The target was chorismate mutase from Micromonosporaceae: MTTTALTGTNDGLNGTGTREEGAAEQIIDLRARIDEIDAALISLWKERAAISQRVGATRVASGGTRLVLSREREILDRFRNELGADGTQLALLILRAGRGALGTSAAAE

The starting design was a 70-residue minibinder: LIEEAARLKKKIENMTADEAEREAKKIIDAFEEAIRAGEVTPEEIEEFDRHADEAADLIFEKIAEEERQQ

Folding the sequences together gives this model.
């Protein structure tokens, strides 16, 4: 079983049935971990958005606006400090989800 | 105050992020006072929140832009 299925043409993800089965198995394992992490991220994203929206609703019910700008700035700074500029971009998206922009069809209304 | 929030969104491009954040806070604080005074309807609150959300987005994008220019 000594086949060298190294064809530089397909970016090295097809080490099937050949000498590089160890690499293919490592890639499969790594992708499985990534899939698990993605599922966890999605779940936490939804949970965070729901909690943040509940906080906003509670604020309105007690006589405030939904948005607390200083709090959102603290969250943005936290993500930026941990992840750099990418963290700032991620925080932008996470904060949007927490404001409950769902269902606003985006039609100017 | 809702119109002030809408106008702030247009002015943010010509402000630093810190200036825009301070102006947004003033507008939001004033609107909260109107809520406590019973001077706004639920529909007005929803409209204001939409403008405040958009302004916050622009302010935070400005922070990111300023970070890249350092």
């Amino acid at each position: 079983m000594t086949t060298t299925a190294l064809t530089g043409t397909n970016d090295g993800l097809n080490g099937t049935g050949t000498r590089e089965e160890g690499a293919a198995e490592q890639i499969i394992d790594l992708r499985a971990r990534i899939d698990e992490i993605d599922a966890a991220l999605i779940s936490l994203w939804k949970e965070r958005a729901a909690i943040s929206q509940r906080v906003g609703a509670t604020r309105v019910a007690s006589g405030g606006t939904r948005l607390v700008l200083s709090r959102e700035r603290e969250i943005l700074d936290r993500f930026r400090n941990e992840l750099g500029a990418d963290g700032t971009q991620l925080a932008l998206l996470i904060l949007r989800a927490g404001r409950g922009a769902l269902g606003t069809s985006a039609a100017a209304e | 105050l809702i119109e002030e929030a809408a106008r702030l969104k247009k002015k943010i491009e010509n402000m630093t992020a810190d200036e825009a954040e301070r102006e947004a806070k003033k507008i939001i604080d004033a609107f909260e006072e109107a809520i406590r005074a019973g001077e706004v309807t639920p529909e007005e609150i929803e409209e204001f929140d939409r403008h405040a959300d958009e302004a916050a987005d622009l302010i935070f994008e400005k922070i990111a832009e300023e970070e890249r220019q350092q």

The site combined a target loop, G63 to L67, with neighboring helices where leucines (L69, L76, L92, L95) lay among arginines (R73, R80, R96, R99). The binder met it with helices 2 and 3. All structures and binding outcomes here came from computation, with nothing measured in a lab.

Each round made one or more swaps in the parent, the best design so far. Swapped residues always belong to the binder, and the partners they touch to the target.

## Round 1: E61Y

E61, on helix 3, formed a salt bridge with the target's R96. Swapping it for tyrosine was predicted to leave binding about the same, so the parent stayed. Y61 rested against L92 instead, perhaps trading a charge pair for a hydrophobic contact of similar worth.

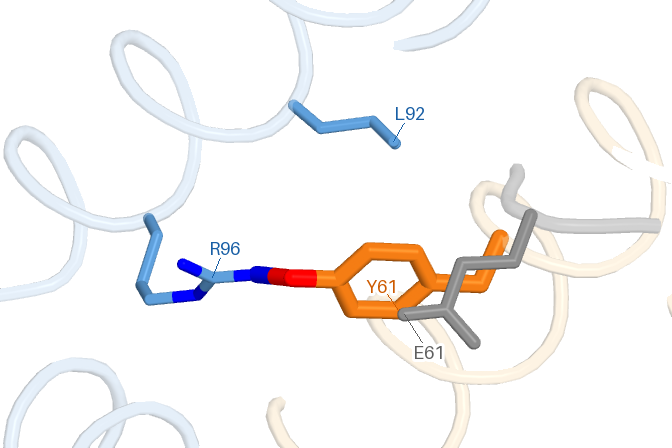
E61Y near target L92 and R96, with the old side chain gray, the new one orange and target residues blue. Only one of the repeated predictions is pictured each time, with dashes for its possible hydrogen bonds; the text counts only contacts that most of the models share.

## Round 2: D49N

D49, on helix 3, lay against the target's R66 in a salt bridge. Asparagine was predicted to improve binding and was carried forward. N49 gave up the bridge but gained backbone hydrogen bonding with R66. An amide can both donate and accept hydrogen bonds, which may suit this loop.

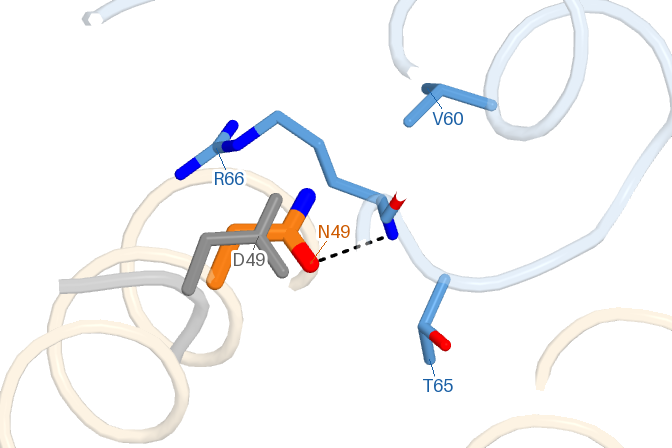
D49N beside target V60, T65 and R66.

## Round 3: K11R

K11, on helix 1, had no lasting contact with the target. Predicted binding hardly moved with arginine, and the swap was dropped. R11 found no partner either, which probably explains the tie, although the binder's N49 lost a backbone hydrogen bond to R66.

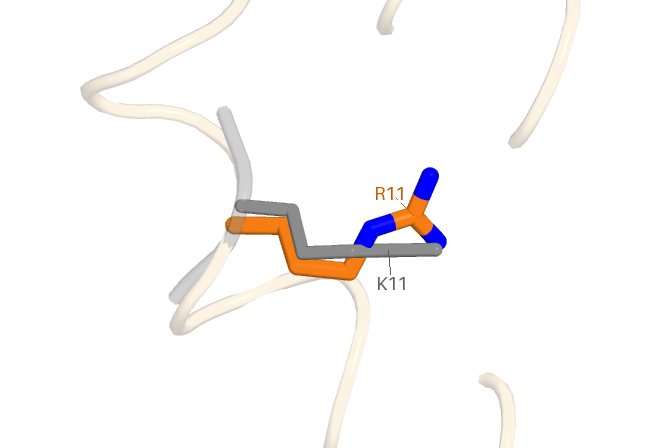
K11R, with no target residue close enough to draw.

## Round 4: N49D and I63K

On helix 3, N49 hydrogen-bonded to the target's R66 and I63 leaned on R73. The pair was predicted to impair binding severely and was discarded. The binder could not be placed reliably, leaving no contacts to read. Besides undoing round 2, the swaps may have set lysine's positive charge against R73.

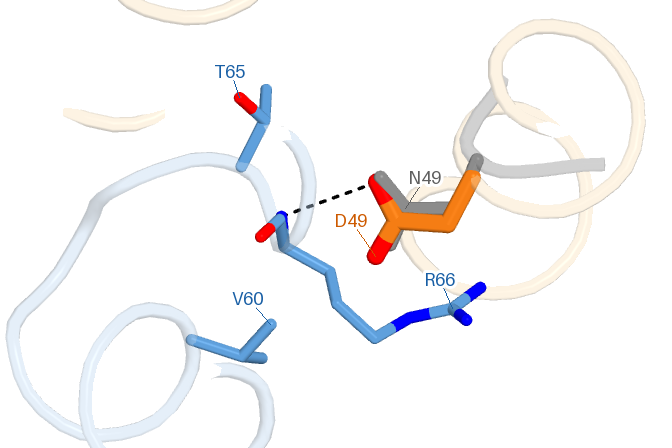
N49D with target V60, T65 and R66.

## Round 5: F31N, D57Y and A64H

F31, on helix 2, grazed the target's T65. On helix 3, D57 formed salt bridges with R96 and R99, while A64 brushed T88, Q89 and L92. Predicted binding fell sharply, and the parent stood. No trustworthy bound arrangement emerged. Losing D57's charge was one plausible cause, but no swap could be singled out.

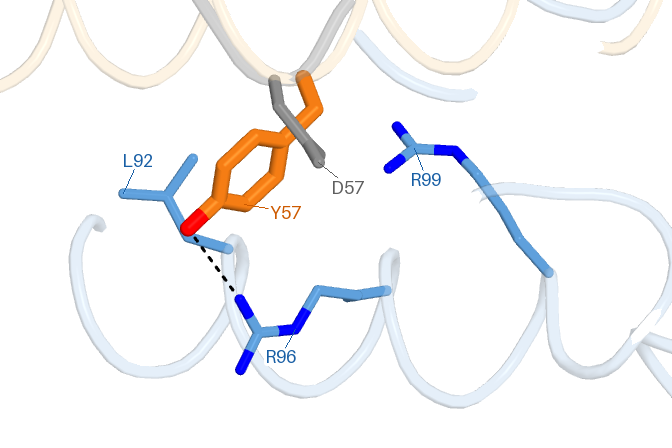
D57Y near target L92, R96 and R99.

## Round 6: A52L and A55L

On helix 3, A52 only just reached the target's L67, and A55 had no regular partner. Together the leucines were predicted to improve binding, and both joined the parent. L52 nestled against T65 and L67, and the binder's A56 also met L67. L55 stayed out of contact, so fuller packing at 52 seemed the likelier reason, though leucine at 55 may have helped the fold.

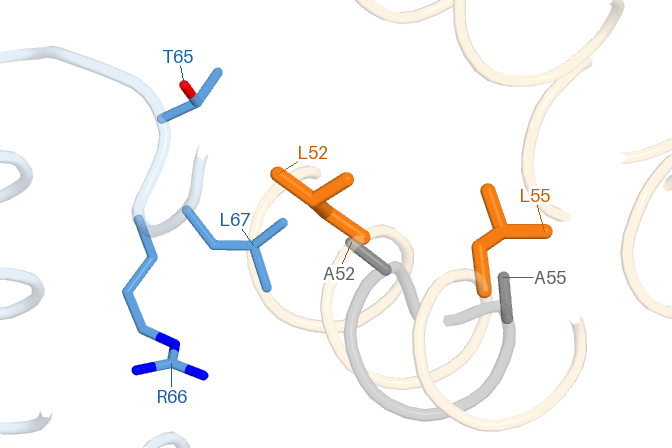
A52L and A55L with target T65, R66 and L67.

## Round 7: K9I and K25L

Neither K9 on helix 1 nor K25 on helix 2 consistently touched the target. Replacing both was predicted to improve binding, making a new parent. I9 remained outside the interface, while L25 reached the target's L69. The binder's E67 also shifted its packing from A85 to T88. The new leucine pairing offered a plausible explanation, though neither swap was tested alone.

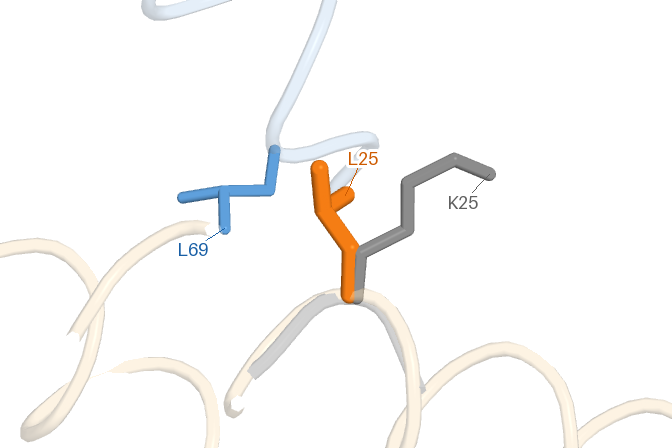
K25L beside target L69.

## Round 8: R50W and D57Y

R50, on helix 3, skimmed the target's R66, and D57 paired with R96 and R99. These swaps were predicted to impair binding and were not kept. W50 reached L102, but Y57 scarcely met R99, and the binder's E61 lost its bridge to R96. Hydrogen bonds from N49 to the target loop also disappeared. The added packing apparently could not repay the polar losses.

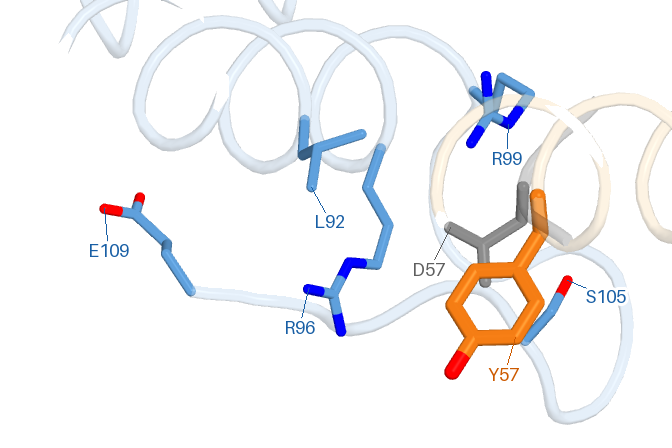
D57Y among target L92, R96, R99 and E109.

## Round 9: D18E and L52A

D18, on helix 2, had no stable target contact, whereas L52 sat against T65 and L67. A large loss of predicted binding left the parent in place. E18 still had no partner, A52 hardly reached L67, and the binder's N49 lost hydrogen bonds to the loop. This suggested that bulk at 52 helped seat its neighbors.

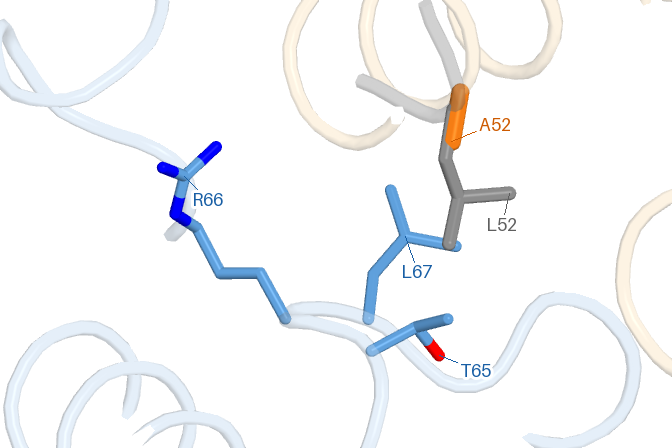
L52A beside target T65, R66 and L67.

## Round 10: K26E

K26, on helix 2, made no persistent contact with the target. Reversing its charge was predicted to make little difference to binding, and the parent was retained. E26 was likewise unengaged, so charge here probably mattered little.

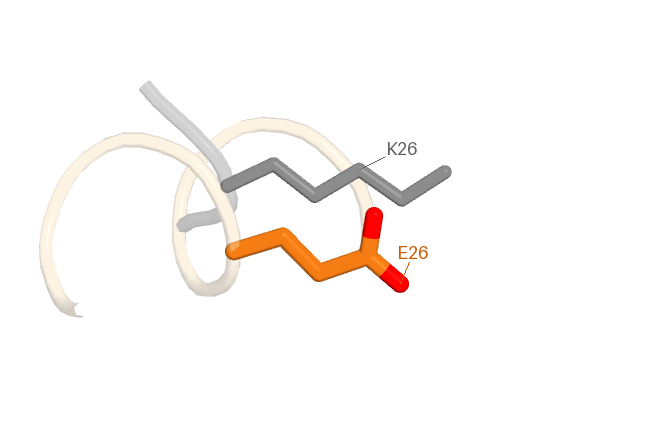
K26E, with no target residue near enough to show.

## Round 11: D53H and E61D

On helix 3, D53 bridged to the target's R66 and touched R99, while E61 touched L92 and bridged to R96. The combination was predicted to impair binding greatly and was rejected. H53 contacted R66, L67, R99 and L102 but formed no salt bridge, and D61 kept R96 while losing L92. Broader contact may have been a poor substitute for charge pairing.

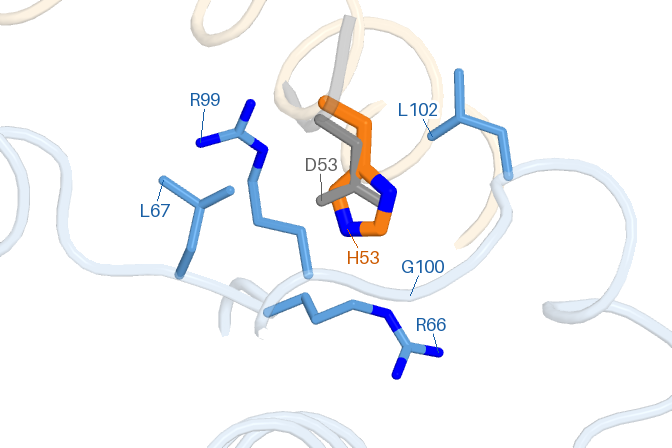
D53H among target R66, L67, R99 and L102.

## Round 12: E21N

E21, on helix 2, lay along the target's R73 in a salt bridge. This swap alone was predicted to impair binding severely, so glutamate stayed. N21 only brushed L69 and R73. Shorter and uncharged, it presumably lacked both the reach and the attraction to hold the arginine.

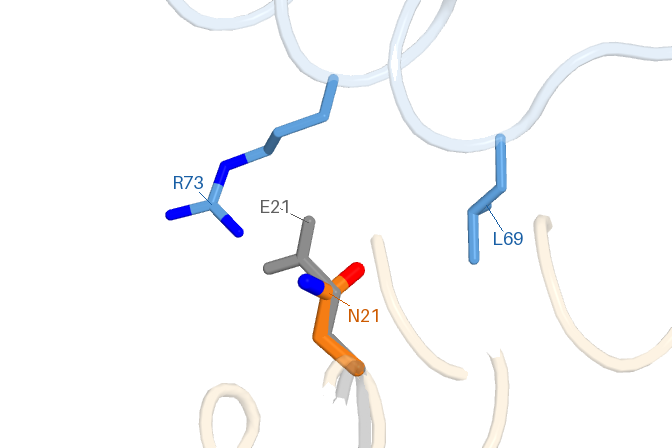
E21N near target L69 and R73.

## Round 13: E32L and D57E

E32, on helix 2, hydrogen-bonded to the target's T65, and D57 bridged to R96 and R99. Predicted binding dropped steeply, and neither swap survived. L32 touched T65 without the hydrogen bond, E57 kept its bridges, and the binder's N49 lost its bond to G64. A disturbed grip on the loop was possible, but the contacts did not clearly explain so large a drop.

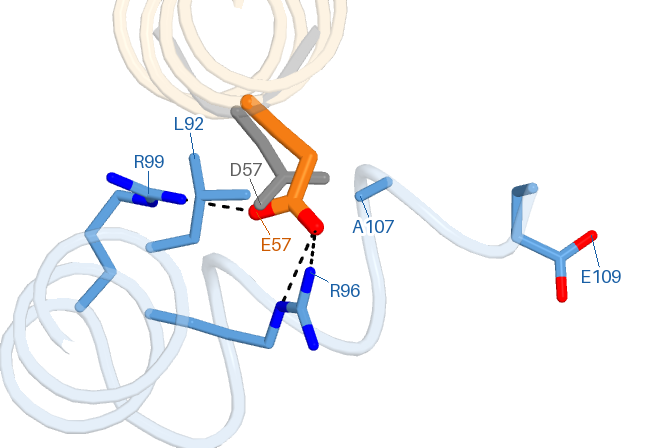
D57E with target L92, R96, R99 and E109.

## Round 14: I35Q and I63Y

I35, on helix 2, rested on the target's G64, and I63 on R73. The two swaps were predicted to impair binding and were set aside. Q35 gained a hydrogen bond to G64's backbone, and Y63 to R73. Losses elsewhere may have outweighed these, including the binder's N49 bond to G64 and E67 bridge to R80.

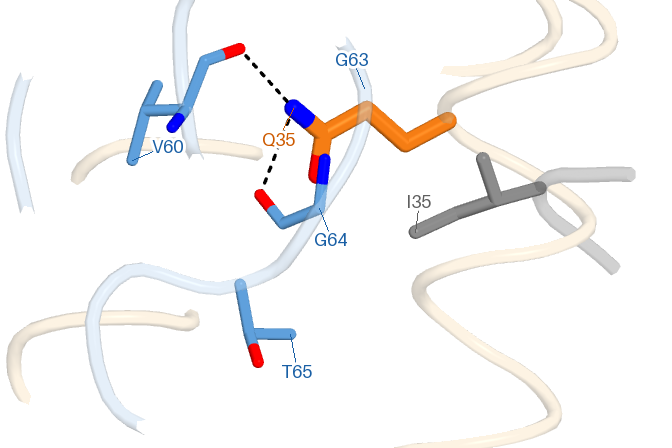
I35Q near target G63, G64 and T65.

## Round 15: L52A and F60M

L52 covered the target's T65 and L67, while F60, also on helix 3, lay among L69, E72, R73, L76 and L95. Modelled binding suffered badly, so the parent held. A52 was left just grazing L67, and M60 lost L69 and L95. Thinner hydrophobic packing at either or both spots was the likely cost.

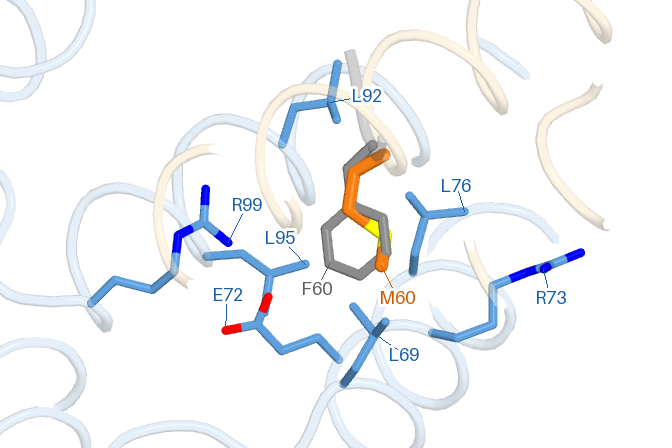
F60M among target L69, E72, R73, L76 and L95.

## Round 16: I35V and D57N

I35 touched the target's G64, and D57 paired with R96 and R99. Changing both was predicted to impair binding, and the parent remained. V35 met G63 instead, while N57 had only a hydrogen bond to R99. The missing charge probably hurt, though contacts with the target loop were lost too.

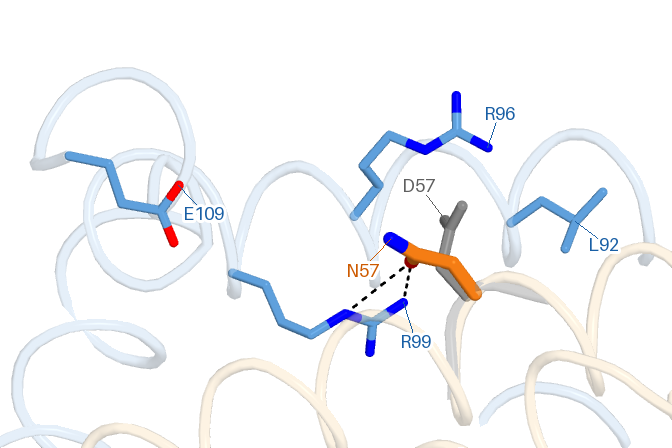
D57N near target R96, R99 and E109.

## Round 17: L52V, D57F and L58N

Along helix 3, L52 met the target's T65 and L67, D57 bridged to R96 and R99, and L58 had no steady partner. The trio was predicted to impair binding heavily and was dropped. V52 fell out of contact, F57 merely skimmed the arginines, and N58 stayed unengaged. Lost packing and lost charge pairing may both have contributed.

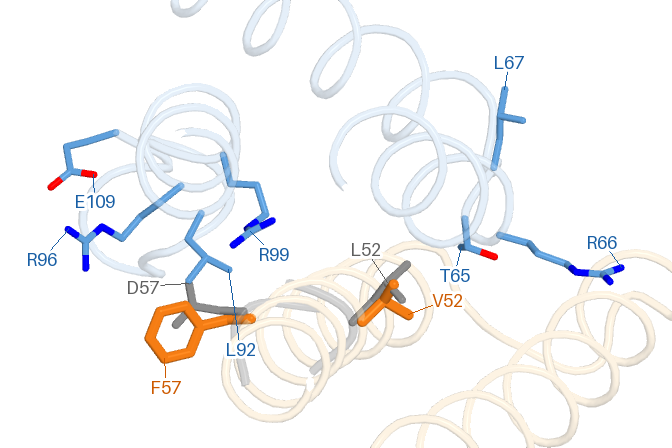
D57F and L52V with target T65, L67, R96 and R99.

## Round 18: D29A, F60W and E67D

D29, on helix 2, lacked a lasting contact. F60 occupied the target patch around L69 and L76, and E67, on helix 3, bridged to R80 and hydrogen-bonded to T88. Together the swaps were predicted to improve binding, and all three were kept.

W60 lost L95 but gained a hydrogen bond to E72, which phenylalanine's ring cannot offer. D67 held R80 and T88 and added A85, A29 stayed out of contact, and the binder's E32 let go of T65. Either new contact might explain the gain, as might alanine's preference for helices.

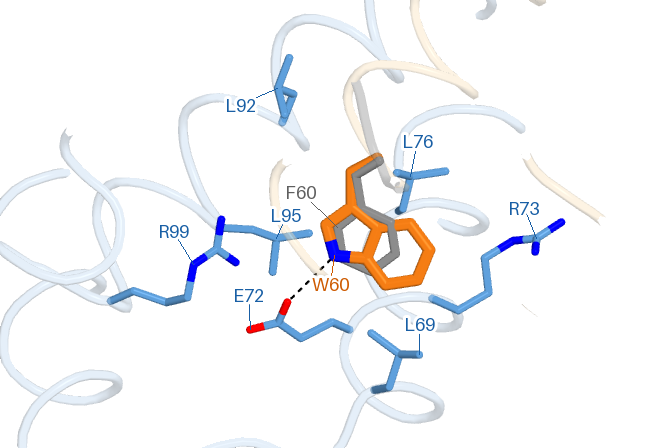
F60W among target L69, E72, R73, L76 and L95.

## Round 19: N49D and W60F

N49 touched the target's T65 and hydrogen-bonded with R66, while W60 bonded to E72 amid L69, R73 and L76. Reverting both was predicted to impair binding sharply, and the parent stood. D49 kept only part of the bonding to R66. F60 reached L92 and L95 but lost the bond to E72. The hydrogen bonds seemed to outweigh the extra leucine contacts, though the swaps could not be separated.

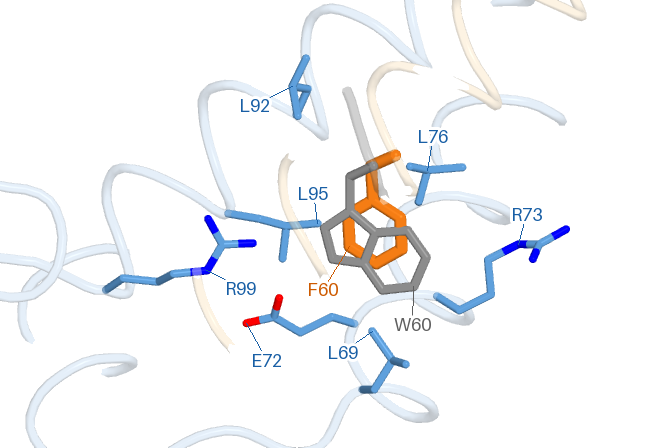
W60F with target E72, L76, L92 and L95.

## The final design

The best design came from round 18 and carried K9I, K25L, D29A, D49N, A52L, A55L, F60W and E67D. It was predicted to bind far better than the start, with a confidently modelled interface.

Its sequence was: LIEEAARLIKKIENMTADEAEREALKIIAAFEEAIRAGEVTPEEIEEFNRHLDELADLIWEKIAEEDRQQ

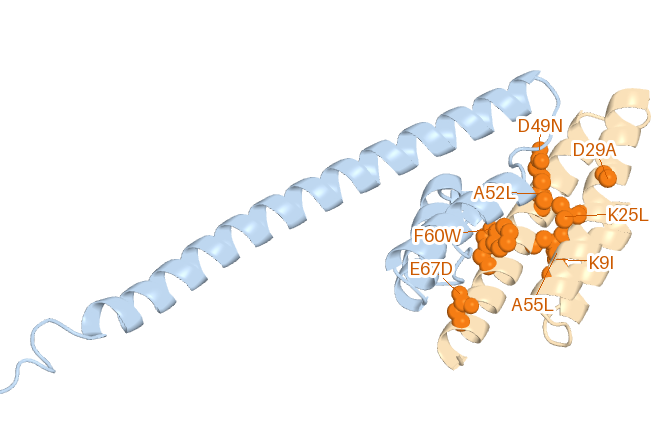
The final complex, with the target pale blue, the binder pale orange and side chains that differ from the start as orange spheres.

## What this target wants

The predictions favored acidic binder residues facing the target's arginines: E21 with R73, D53 with R66, D57 with R96 and R99, and D67 with R80. The evidence was cleanest for E21, which was changed alone.

At the target loop, they favored an amide at binder position 49 and leucine at 52, supported by F48 and A56. Against the target's L69 and R73, they favored hydrophobic side chains at 25, 28 and 63 and a large aromatic at 60, where tryptophan could also hydrogen-bond to E72. Of these, only N49's benefit was isolated.

The predictions argued against shrinking 52 and against replacing the acids at 21, 53 or 57 with neutral or aromatic side chains, though mostly through combined swaps. Single swaps away from the interface, at 11 and 26, changed little. New contacts often failed to improve predicted binding when they came with lost salt bridges or lost hydrogen bonds to the loop.